# Designing an Antibody for a Patchwork of Grease and Charge

Some protein surfaces offer a binder one obvious pocket. This one offered a patchwork: helices carrying oily side chains beside acidic ones, a strand with an exposed aromatic ring next to a lysine, and loops that mix aromatic, basic and polar groups. An antibody here had to bury grease without stranding charge, and to do both across several target segments at once.

The target was a DUF4313 domain-containing protein from Mammaliicoccus sciuri, and the sequence shown may be only one domain of it. The binder was an antibody Fv, with heavy chain (HC) and light chain (LC) each numbered sequentially from its first residue. Every structure and every outcome described here was computed by a model, not measured in a laboratory.

Target sequence: MLKVKFMNNEFELVKAKYNNGRLAILLAEEMDGMKMIAESISVNIPEARFFREMSGEDCENDCFVDHVDGFEYDEVIEWLLENDLIEPLKHFQAFGFAKSGFNNYIAVRFKEDKLKLMEDY

Starting design: VH: QVQLVESGGGVVQPGRSLRLSCAASGFTIRSSTMHWVRQAPGKGLEWVAVMPILFNVTDYVDSVKGRFTISRDNSKNTLYLQMNRLRAEDTAVYYCARSVLDEISPDDPNLVASMKVWGQGTTVTVSS VL: DIQMTQSPSSLSASVGDRVTITCRASQGIYIFVGWYQQKPGKAPKRLIYAASNLDSGVPSRFSGSGSGTEFTLTISSVQPEDFVTYYCLQYLNNRNTFGGGTKVEIK

The two are predicted to dock like this:
């Protein structure tokens, strides 16, 4: 179980998979003994590739970061870095860039040791 | 209009320090990946340092690591290169550059980022 | 670090000639190559991004190709203003690497 503070509230980070097998990262909270999803940190952009995927490498720990209502996009990414949840951006300024609708999205790579602490949802 | 203007170059003795500035206009420097690139007299282009978009993970060419520090001041929309313990081989024109996001093709949601916007350069001469 | 080996270091051409410049990466970098032109005393100008995409305002005589480790810049019919220096750049990672440059000289 991996507990975090996101914008002054306590959550549990949980992991899942989208229908295309891509990593989903979610904030959960306990309500009456059940985990309920409060926010999604990740977003699925099925048509977009990760940069390392373009070079034929494994990207199972990569996901695009969602825009979270009420917060600046860079605040979410800085939060991920400050909590040591994602790898440093040593690969193409990010692990990918994509647009979807009216927004641009940045991909990140979650650290394997942090993913192991997250429960499956 | 998107523009970058470098300043702070000059003639200095070895072992001294200089701070280069790169003033940005027409875009927010915080939301862009920024680079320093240098060119020694009669030589090719050499990448020096990167300030990645949204993150504090800076990096440097090995020859300047530990001596140079890239930083930014978002309130002044300005990028800096602090150059300490300067050596003769640091003599060069120094450019700042902004990476832009470009589409690979109209139907591809992926974007790529590479340097497109450059300043005019500022000259650093390190001589005894 | 990823090395970019650019060749030739210089070449001579006449106006109207076809010019080909190559870069080889020390490891696979897919399409993360840009091509830059530099006139004496000026900052570099991006011509090509993502190996083959022509930047806006760049004449159609310029083209780029390649993926993986081998990349080319081609000028189909060299014009008087093209006798300058060209650089490739890999940007797969944040530690960007320029090729050594190619000076195109008038014959």
């Amino acid at each position: 179980m991996l507990k975090v503070k996101f914008m002054n509230n306590e959550f549990e980070l949980v992991k899942a998979k989208y229908n295309n097998g891509r990593l989903a990262i979610l904030l959960a909270e306990e309500m009456d003994g059940m985990k309920m999803i409060a926010e999604s940190i990740s977003v699925n952009i099925p048509e977009a590739r990760f940069f390392r995927e373009m070079s034929g490498e494994d990207c199972e720990n990569d996901c695009f970061v969602d825009h979270v209502d009420g917060f600046e996009y860079d605040e979410v990414i800085e939060w991920l870095l400050e909590n040591d949840l994602i790898e440093p951006l040593k690969h193409f300024q990010a692990f990918g860039f994509a647009k979807s609708g009216f927004n641009n999205y940045i991909a990140v790579r979650f650290k394997e040791d942090k993913l192991k602490l997250m429960e499956d949802y | 209009q998107v523009q970058l203007v470098e300043s702070g170059g000059g003639v200095v003795q070895p072992g001294r320090s200089l701070r280069l500035s790169c003033a940005a206009s027409g875009f927010t420097i915080r939301s862009s990946t920024m680079h320093w690139v240098r060119q020694a007299p009669g030589k090719g282009l050499e990448w020096v340092a990167v300030m990645p978009i949204l993150f504090n993970v800076t990096d440097y060419v090995d020859s300047v690591k530990g001596r140079f520090t890239i930083s930014r001041d978002n309130s002044k929309n300005t990028l800096y290169l602090q150059m300490n313990r300067l050596r003769a081989e640091d003599t060069a024109v120094y450019y700042c550059a902004r990476s832009v996001l470009d589409e690979i093709s109209p139907d591809d949601p992926n974007l790529v980022a590479s340097m497109k916007v450059w300043g005019q350069g500022t000259t650093v001469t390190v001589s005894s | 670090d990823i090395q970019m080996t650019q060749s030739p270091s210089s070449l001579s051409a006449s106006v109207g000639d076809r010019v080909t410049i190559t870069c080889r990466a020390s490891q696979g970098i897919y399409i993360f190559v840009g091509w830059y032109q530099q006139k004496p005393g000026k900052a570099p100008k991006r011509l090509i991004y993502a190996a083959s995409n022509l930047d806006s305002g760049v004449p159609s005589r310029f083209s780029g190709s390649g993926s993986g480790t081998e990349f080319t810049l081609t000028i189909s019919s060299v014009q008087p203003e093209d006798f300058v220096t060209y650089y490739c750049l890999q940007y797969l990672n944040n530690r960007n690497t320029f090729g050594g440059g190619t000076k195109v000289e008038i014959k």

In the starting model, HC Arg30 formed salt bridges with target Asp74 and Glu78, while HC Leu54 and Phe55 covered the nearby helix around target Ile77. HC Leu111 lay along the target strand from Phe97 to Lys99, and HC Glu103 paired with target Lys99. On the other side, LC Tyr30 and Phe32 met target Met54, and LC Asn94 bonded to the target's loop backbone. Each design below changed the incumbent, meaning the best design up to that point.

1. Affinity of the binder for the target following LC F32R, with the starting design as reference, was predicted to decrease sharply. In the incumbent, LC Phe32 in CDR-L1 rested against target Phe51 and Met54, a nonpolar helical patch. With Arg32 the model could not settle on a reliable placement, so there were no new contacts to read. A likely reason is that a charged side chain suits this oily patch poorly. The starting design remained the incumbent.

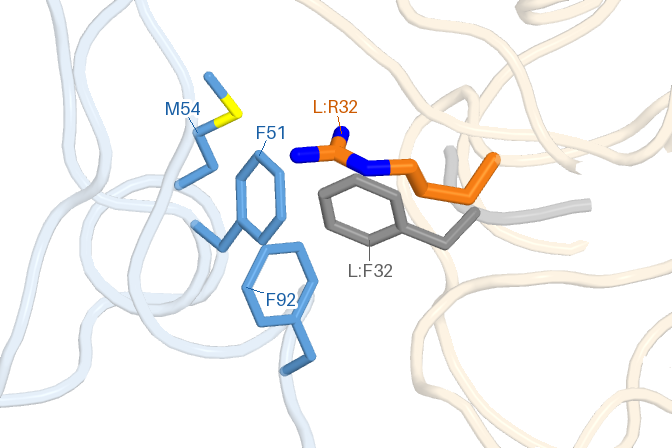
LC F32R beside target Phe51, Met54 and Phe92, with the old side chain in gray, the new one in orange and the target residues in blue. Throughout, dashed lines are the polar contacts of just the one model drawn; the description keeps to bonds found in a majority of the models.

2. When HC L111W + LC Y30M was modeled, the complex with the target was predicted to be strongly destabilized. HC Leu111, in CDR-H3, had covered target Phe97, Ala98, Lys99 and Asn104 while sharing a backbone hydrogen bond with Phe97. LC Tyr30 had touched target Met54. Neither new residue was placed with confidence. The bulk of tryptophan may have been too much for the strand site, but the two replacements came together and the blame cannot be divided. The incumbent stood.

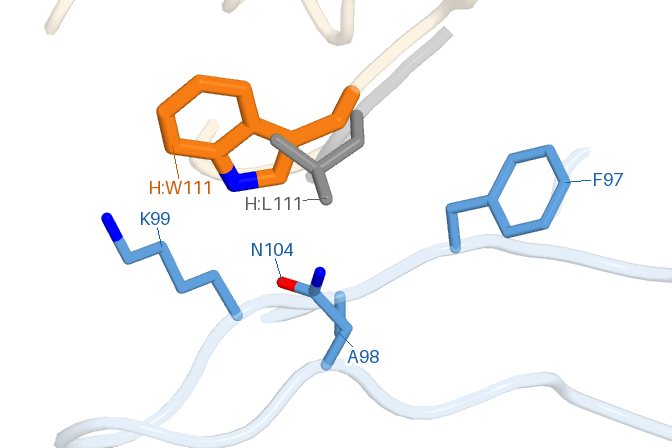
HC L111W at the target strand residues Phe97, Ala98 and Lys99, with Asn104 nearby.

3. Model output for HC F55P + LC F32H: impaired binding to the target. HC Phe55, in CDR-H2, had filled a greasy area formed by target Ile77, Leu81 and Leu89; Pro55 made only slight contact with target Glu78. LC His32 kept target Phe51 but lost Met54. HC Ile53 also came away from target Phe97. The loss of a large aromatic side chain at HC 55 probably contributed, though this pair does not isolate it. The incumbent was unchanged.

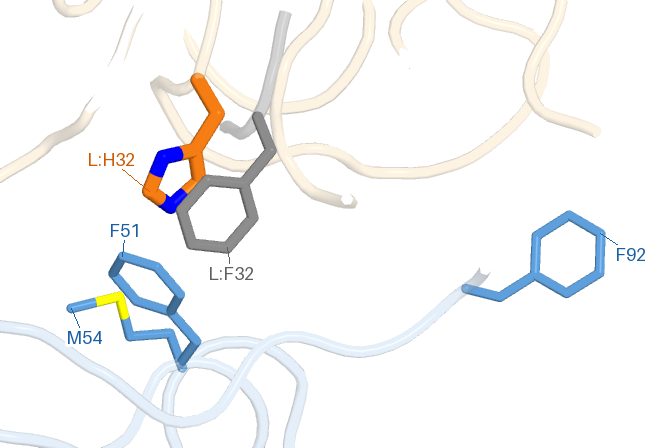
LC F32H with target Phe51, Met54 and Phe92.

4. In silico, HC L101W should lower affinity for the target. Leu101, in CDR-H3, had packed against target Phe97. Trp101 kept that contact and added target Asn104, and LC Asn93 gained target His91. Elsewhere, HC Arg30 lost its salt bridge with target Glu78 and HC Ile53 let go of Phe97. Those distant losses may explain the result, since the contacts at the replaced position itself do not. The starting design was still the reference.

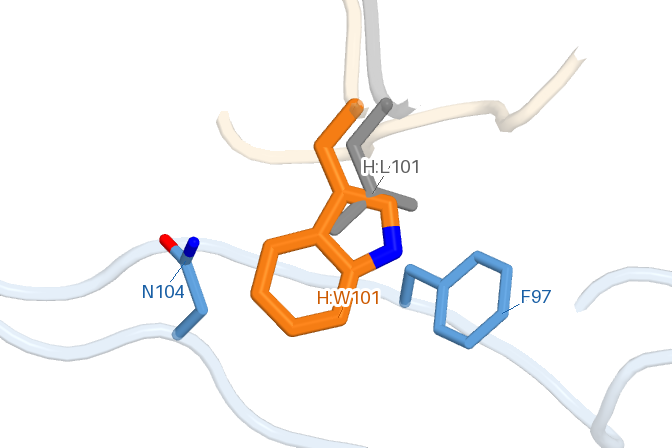
HC L101W with target Phe97 and Asn104.

5. Affinity of the binder for the target following HC A113L + LC L92F + LC N93G, with the incumbent as reference, was predicted to increase. HC Leu113 kept the contact Ala113 had made with target Phe97. In CDR-L3, LC Leu92 had only grazed target Phe92, whereas LC Phe92 packed against target Phe51 and Ser55. LC Gly93 still made slight contact with target Phe92. HC Ile53 and Val57 lost contacts with target Phe97 and Pro88. The added nonpolar surface may have outweighed those losses, but no single replacement can claim the credit. This trio became the new incumbent.

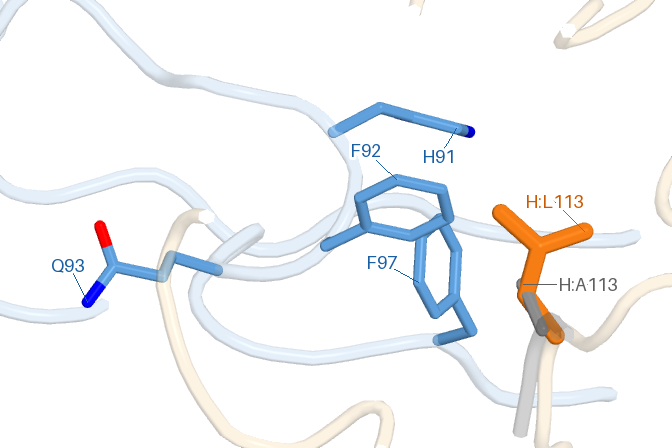
HC A113L near target His91, Phe92, Gln93 and Phe97.

6. When HC P52I was modeled on that incumbent, the complex with the target was predicted to be stabilized. Pro52, in CDR-H2, had no steady target contact; Ile52 packed against target Leu89. Nearby loops gained too, with HC Leu54 reaching target Glu78, HC Glu103 packing on Lys99 and HC Leu113 meeting Gln93, while HC Val57 lost Lys90. As a lone replacement, this one can be credited directly, and the likely reason is the new nonpolar contact with Leu89. P52I was carried forward.

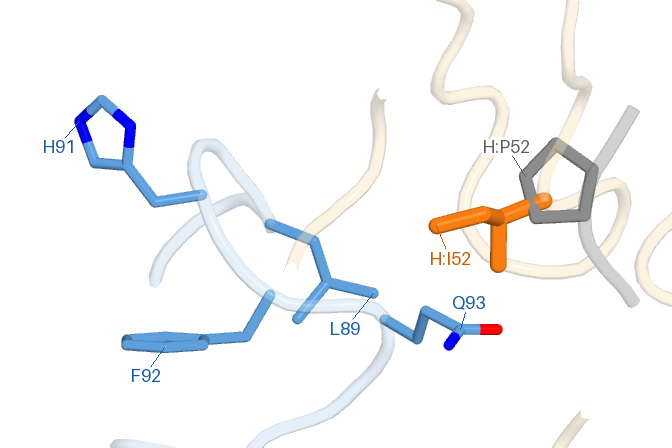
HC P52I near target Leu89, His91, Phe92 and Gln93.

7. Model output for HC S31R + HC N110I + LC G93H: impaired binding to the target. HC Arg31 formed a new salt bridge with target Asp74, and LC His93 packed on target His91. In CDR-H3, however, HC Asn110 had packed on target Ala48 and Arg49 and hydrogen-bonded to the backbone of Arg49; Ile110 touched only Met54. HC Asp108 also lost its salt bridge with Arg49. Isoleucine's side chain cannot form the hydrogen bond that asparagine made, which may have cost more than the new charge pair gained. The incumbent held its place.

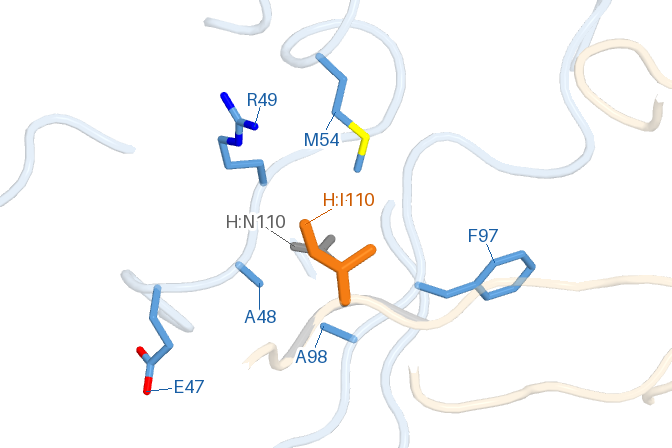
HC N110I with target Glu47, Ala48, Arg49, Met54, Phe97 and Ala98.

8. In silico, HC R30K + HC L54Q should lower affinity for the target. HC Arg30 had been paired with target Glu78, and Lys30 had no steady contact despite carrying the same charge. HC Leu54 had covered target Asp74, Ile77 and Glu78; Gln54 kept only Asp74. HC Phe55 lost Leu81, and HC Asp108 lost its salt bridge with Arg49. Swapping a nonpolar side chain for a polar one beside Ile77 was probably unhelpful, but the two effects cannot be separated. Neither replacement was kept.

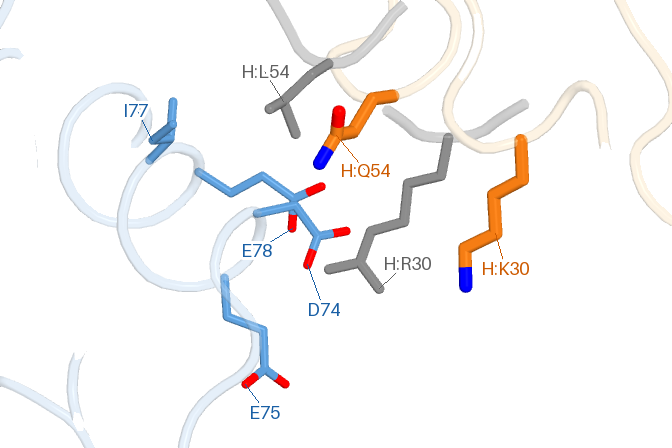
HC R30K and L54Q facing target Asp74, Glu75, Ile77 and Glu78.

9. Affinity of the binder for the target following HC V57S, with the incumbent as reference, was predicted to decrease. Val57, at the edge of CDR-H2, had only grazed target Leu89, and Ser57 lost even that. HC Asn110 gained target Phe51, while HC Phe55 lost Ile106 and LC Phe92 lost Phe51. Serine is smaller and more polar than valine, which plausibly makes it a poorer neighbor for Leu89. The incumbent kept Val57.

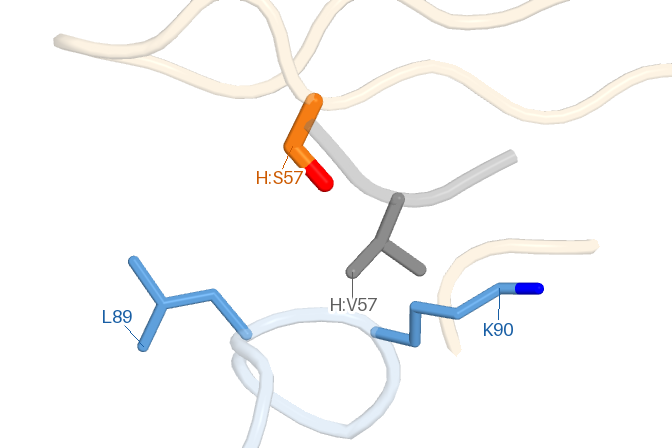
HC V57S near target Leu89 and Lys90.

10. When HC L54Y + HC P109G + LC N94E was modeled, the complex with the target was predicted to be destabilized. HC Tyr54 traded target Ile77 and Glu78 for Tyr73 and Ile106, keeping Asp74. HC Gly109 kept the backbone hydrogen bond with target Lys99 and added one with Glu47, but lost Pro109's packing on Glu47 and Ala48. LC Glu94 packed on Lys90 and His91 without the hydrogen bond Asn94 had made to the backbone of Lys90. Salt bridges from HC Arg30 and Asp108 also vanished. Lost packing and lost charge pairs may both have mattered; the trio does not say which dominated. The incumbent carried on.

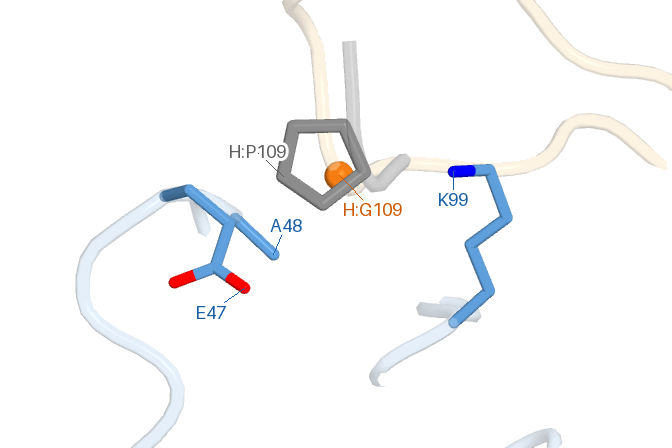
HC P109G with target Glu47, Ala48 and Lys99.

11. Model output for HC F55V: impaired binding to the target. This lone replacement tested the CDR-H2 aromatic directly. Phe55 had touched target Ile77, Leu81, Leu89, Ile106 and Val108, and Val55 kept only Ile77 and Leu89. HC Arg30 lost its salt bridge with Glu78, and HC Leu54 lost contact with the same residue. Valine is nonpolar too, so the probable shortfall was size. Phe55 stayed.

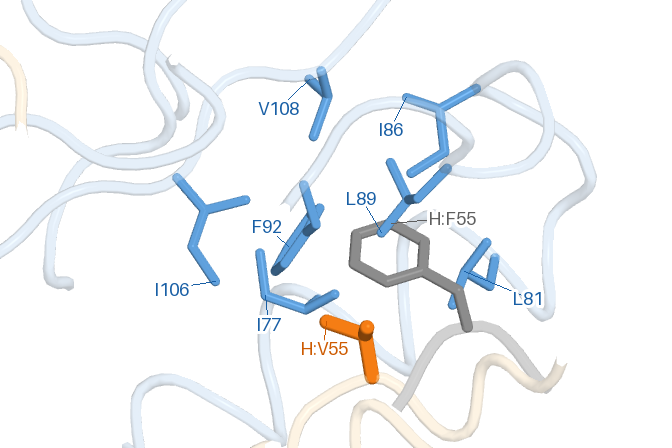
HC F55V among target Ile77, Leu81, Ile86, Leu89, Phe92, Ile106 and Val108.

12. In silico, LC G93R + LC N94H should raise affinity for the target. Both sit in CDR-L3. Gly93 had barely met the target, while Arg93 packed on target His91 and Phe92. Asn94 had hydrogen-bonded to the backbone of Lys90; the side chain of His94 bonded to the backbones of Lys90 and Phe92, and the residue packed along the loop from Lys90 to Gln93. HC Asp108 lost its salt bridge with Arg49. The larger side chains probably helped by covering more of the loop, though the pair leaves their shares unknown. Both entered the new incumbent.

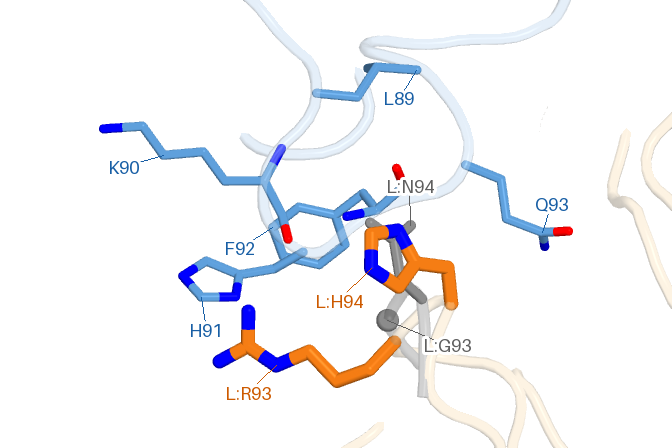
LC G93R and N94H along target Leu89, Lys90, His91, Phe92 and Gln93.

13. Affinity of the binder for the target following HC F55W + HC L101I + LC F92L, with the new incumbent as reference, was predicted to decrease sharply. HC Trp55 gained target Ile86, Phe95 and Val108 but gave up Ile77 and Ile106. HC Ile101 lost Asn104, LC Leu92 lost Phe51, and HC Glu103 lost its salt bridge with Lys99. The broken charge pair may have contributed, but three simultaneous replacements hide the main cause. The incumbent was untouched.

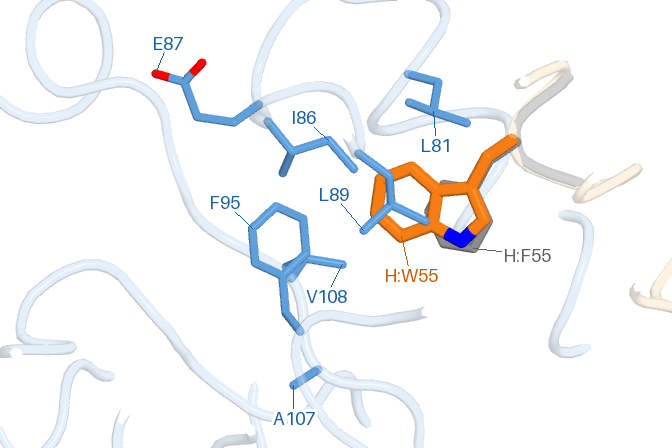
HC F55W near target Leu81, Ile86, Glu87, Leu89, Phe95, Ala107 and Val108.

14. When LC H94Q was modeled, the complex with the target was predicted to be destabilized. His94 had hydrogen-bonded to the loop and packed from target Lys90 to Gln93; Gln94 merely grazed Lys90. LC Arg93 lost His91, and HC Ile52 lost Gln93. Glutamine is polar but lacks histidine's aromatic ring, which may be why it held the loop less well. Alone, this replacement supports His94 in its current surroundings, and the incumbent kept it.

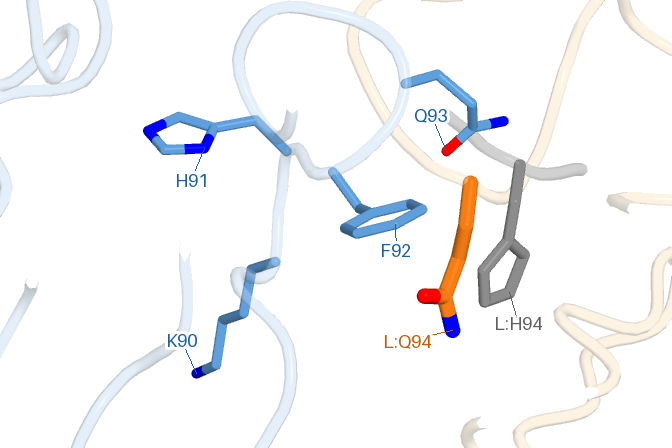
LC H94Q with target Lys90, His91, Phe92 and Gln93.

15. Model output for HC S31Y: strongly impaired binding to the target. Ser31, in CDR-H1, had made slight contact with target Asp74, and Tyr31 had no steady contact at all. LC Arg93 also lost Phe92. Tyrosine's bulk may have been hard to accommodate, but these few changes do not really explain so large a predicted drop. Ser31 remained.

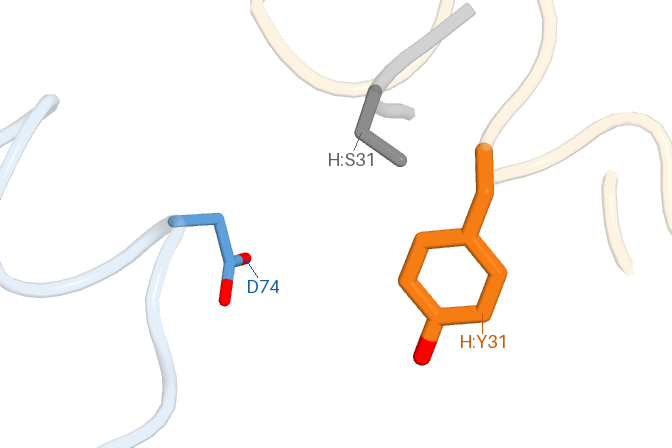
HC S31Y near target Asp74.

16. In silico, HC T33V + HC E103D + LC F32Y should lower affinity for the target by a wide margin. The whole binder shifted its position. HC Asp103 lost the salt bridge Glu103 had made with target Lys99, LC Tyr32 only grazed Phe51, and HC Val33 lost a slight contact with Gln93. HC Ile52 and Leu113 came away from the loop as well. Aspartate carries the same charge on a shorter side chain, which may be why the pairing failed, but the trio cannot be untangled. The incumbent survived.

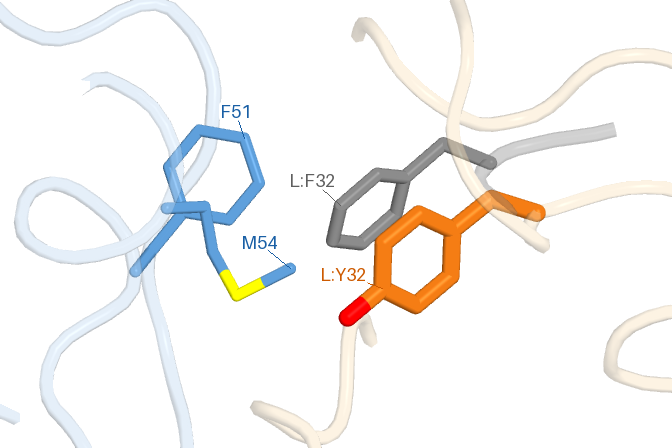
LC F32Y with target Phe51 and Met54.

The overall best was therefore the design from the twelfth paragraph, carrying HC P52I and A113L with LC L92F, N93R and N94H relative to the start. Its predicted affinity was far better than that of the starting design, and its modeled interface was confident.

Final design: VH: QVQLVESGGGVVQPGRSLRLSCAASGFTIRSSTMHWVRQAPGKGLEWVAVMIILFNVTDYVDSVKGRFTISRDNSKNTLYLQMNRLRAEDTAVYYCARSVLDEISPDDPNLVLSMKVWGQGTTVTVSS VL: DIQMTQSPSSLSASVGDRVTITCRASQGIYIFVGWYQQKPGKAPKRLIYAASNLDSGVPSRFSGSGSGTEFTLTISSVQPEDFVTYYCLQYFRHRNTFGGGTKVEIK

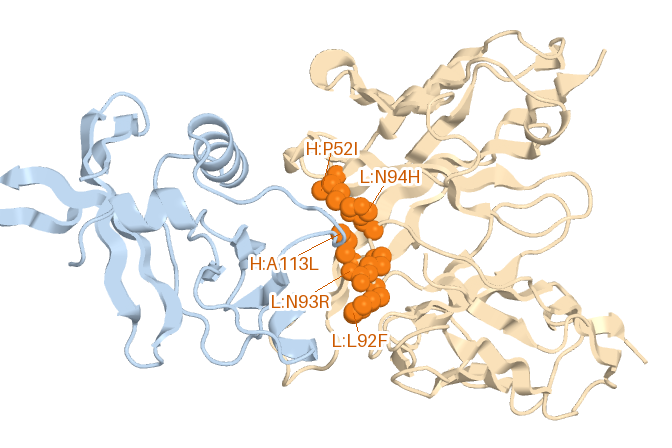
The whole final complex, with the target in pale blue, the binder in pale orange and the side chains that differ from the start as orange spheres.

What does this target want from a binder? On the helical side, the predictions favor phenylalanine at HC 55. Valine alone did worse, and proline and tryptophan lost in combinations. Leucine at HC 54 also looks suitable beside Ile77, although glutamine and tyrosine were tried only alongside other changes. HC Arg30 pairs with Glu78, and its lysine variant lost in company. HC Ser31 is best left small: tyrosine alone fared much worse, and arginine did not rescue its combination despite a new salt bridge.

Along the strand, the predictions favor leucine at HC 101 and 111, and glutamate at HC 103 facing Lys99. The evidence is direct only for tryptophan being worse at 101. HC Asn110 and Pro109 hold the neighboring Glu47 to Met54 stretch, with support that comes only from mixed designs.

Around the loop from Leu89 to Gln93, isoleucine at HC 52 and histidine at LC 94 have the clearest backing. Valine at HC 57 was favored over serine. Leucine at HC 113, phenylalanine at LC 92 and arginine at LC 93 arrived in successful groups, so their separate worth is unproven.

Finally, keep LC 32 aromatic and nonpolar against Phe51 and Met54. Arginine alone was much worse there, and histidine and tyrosine appeared only in losing combinations. The broader caution is to avoid placing charge on the greasy patches, trimming side chains that fill them, or counting a new contact as a gain before checking what was lost elsewhere.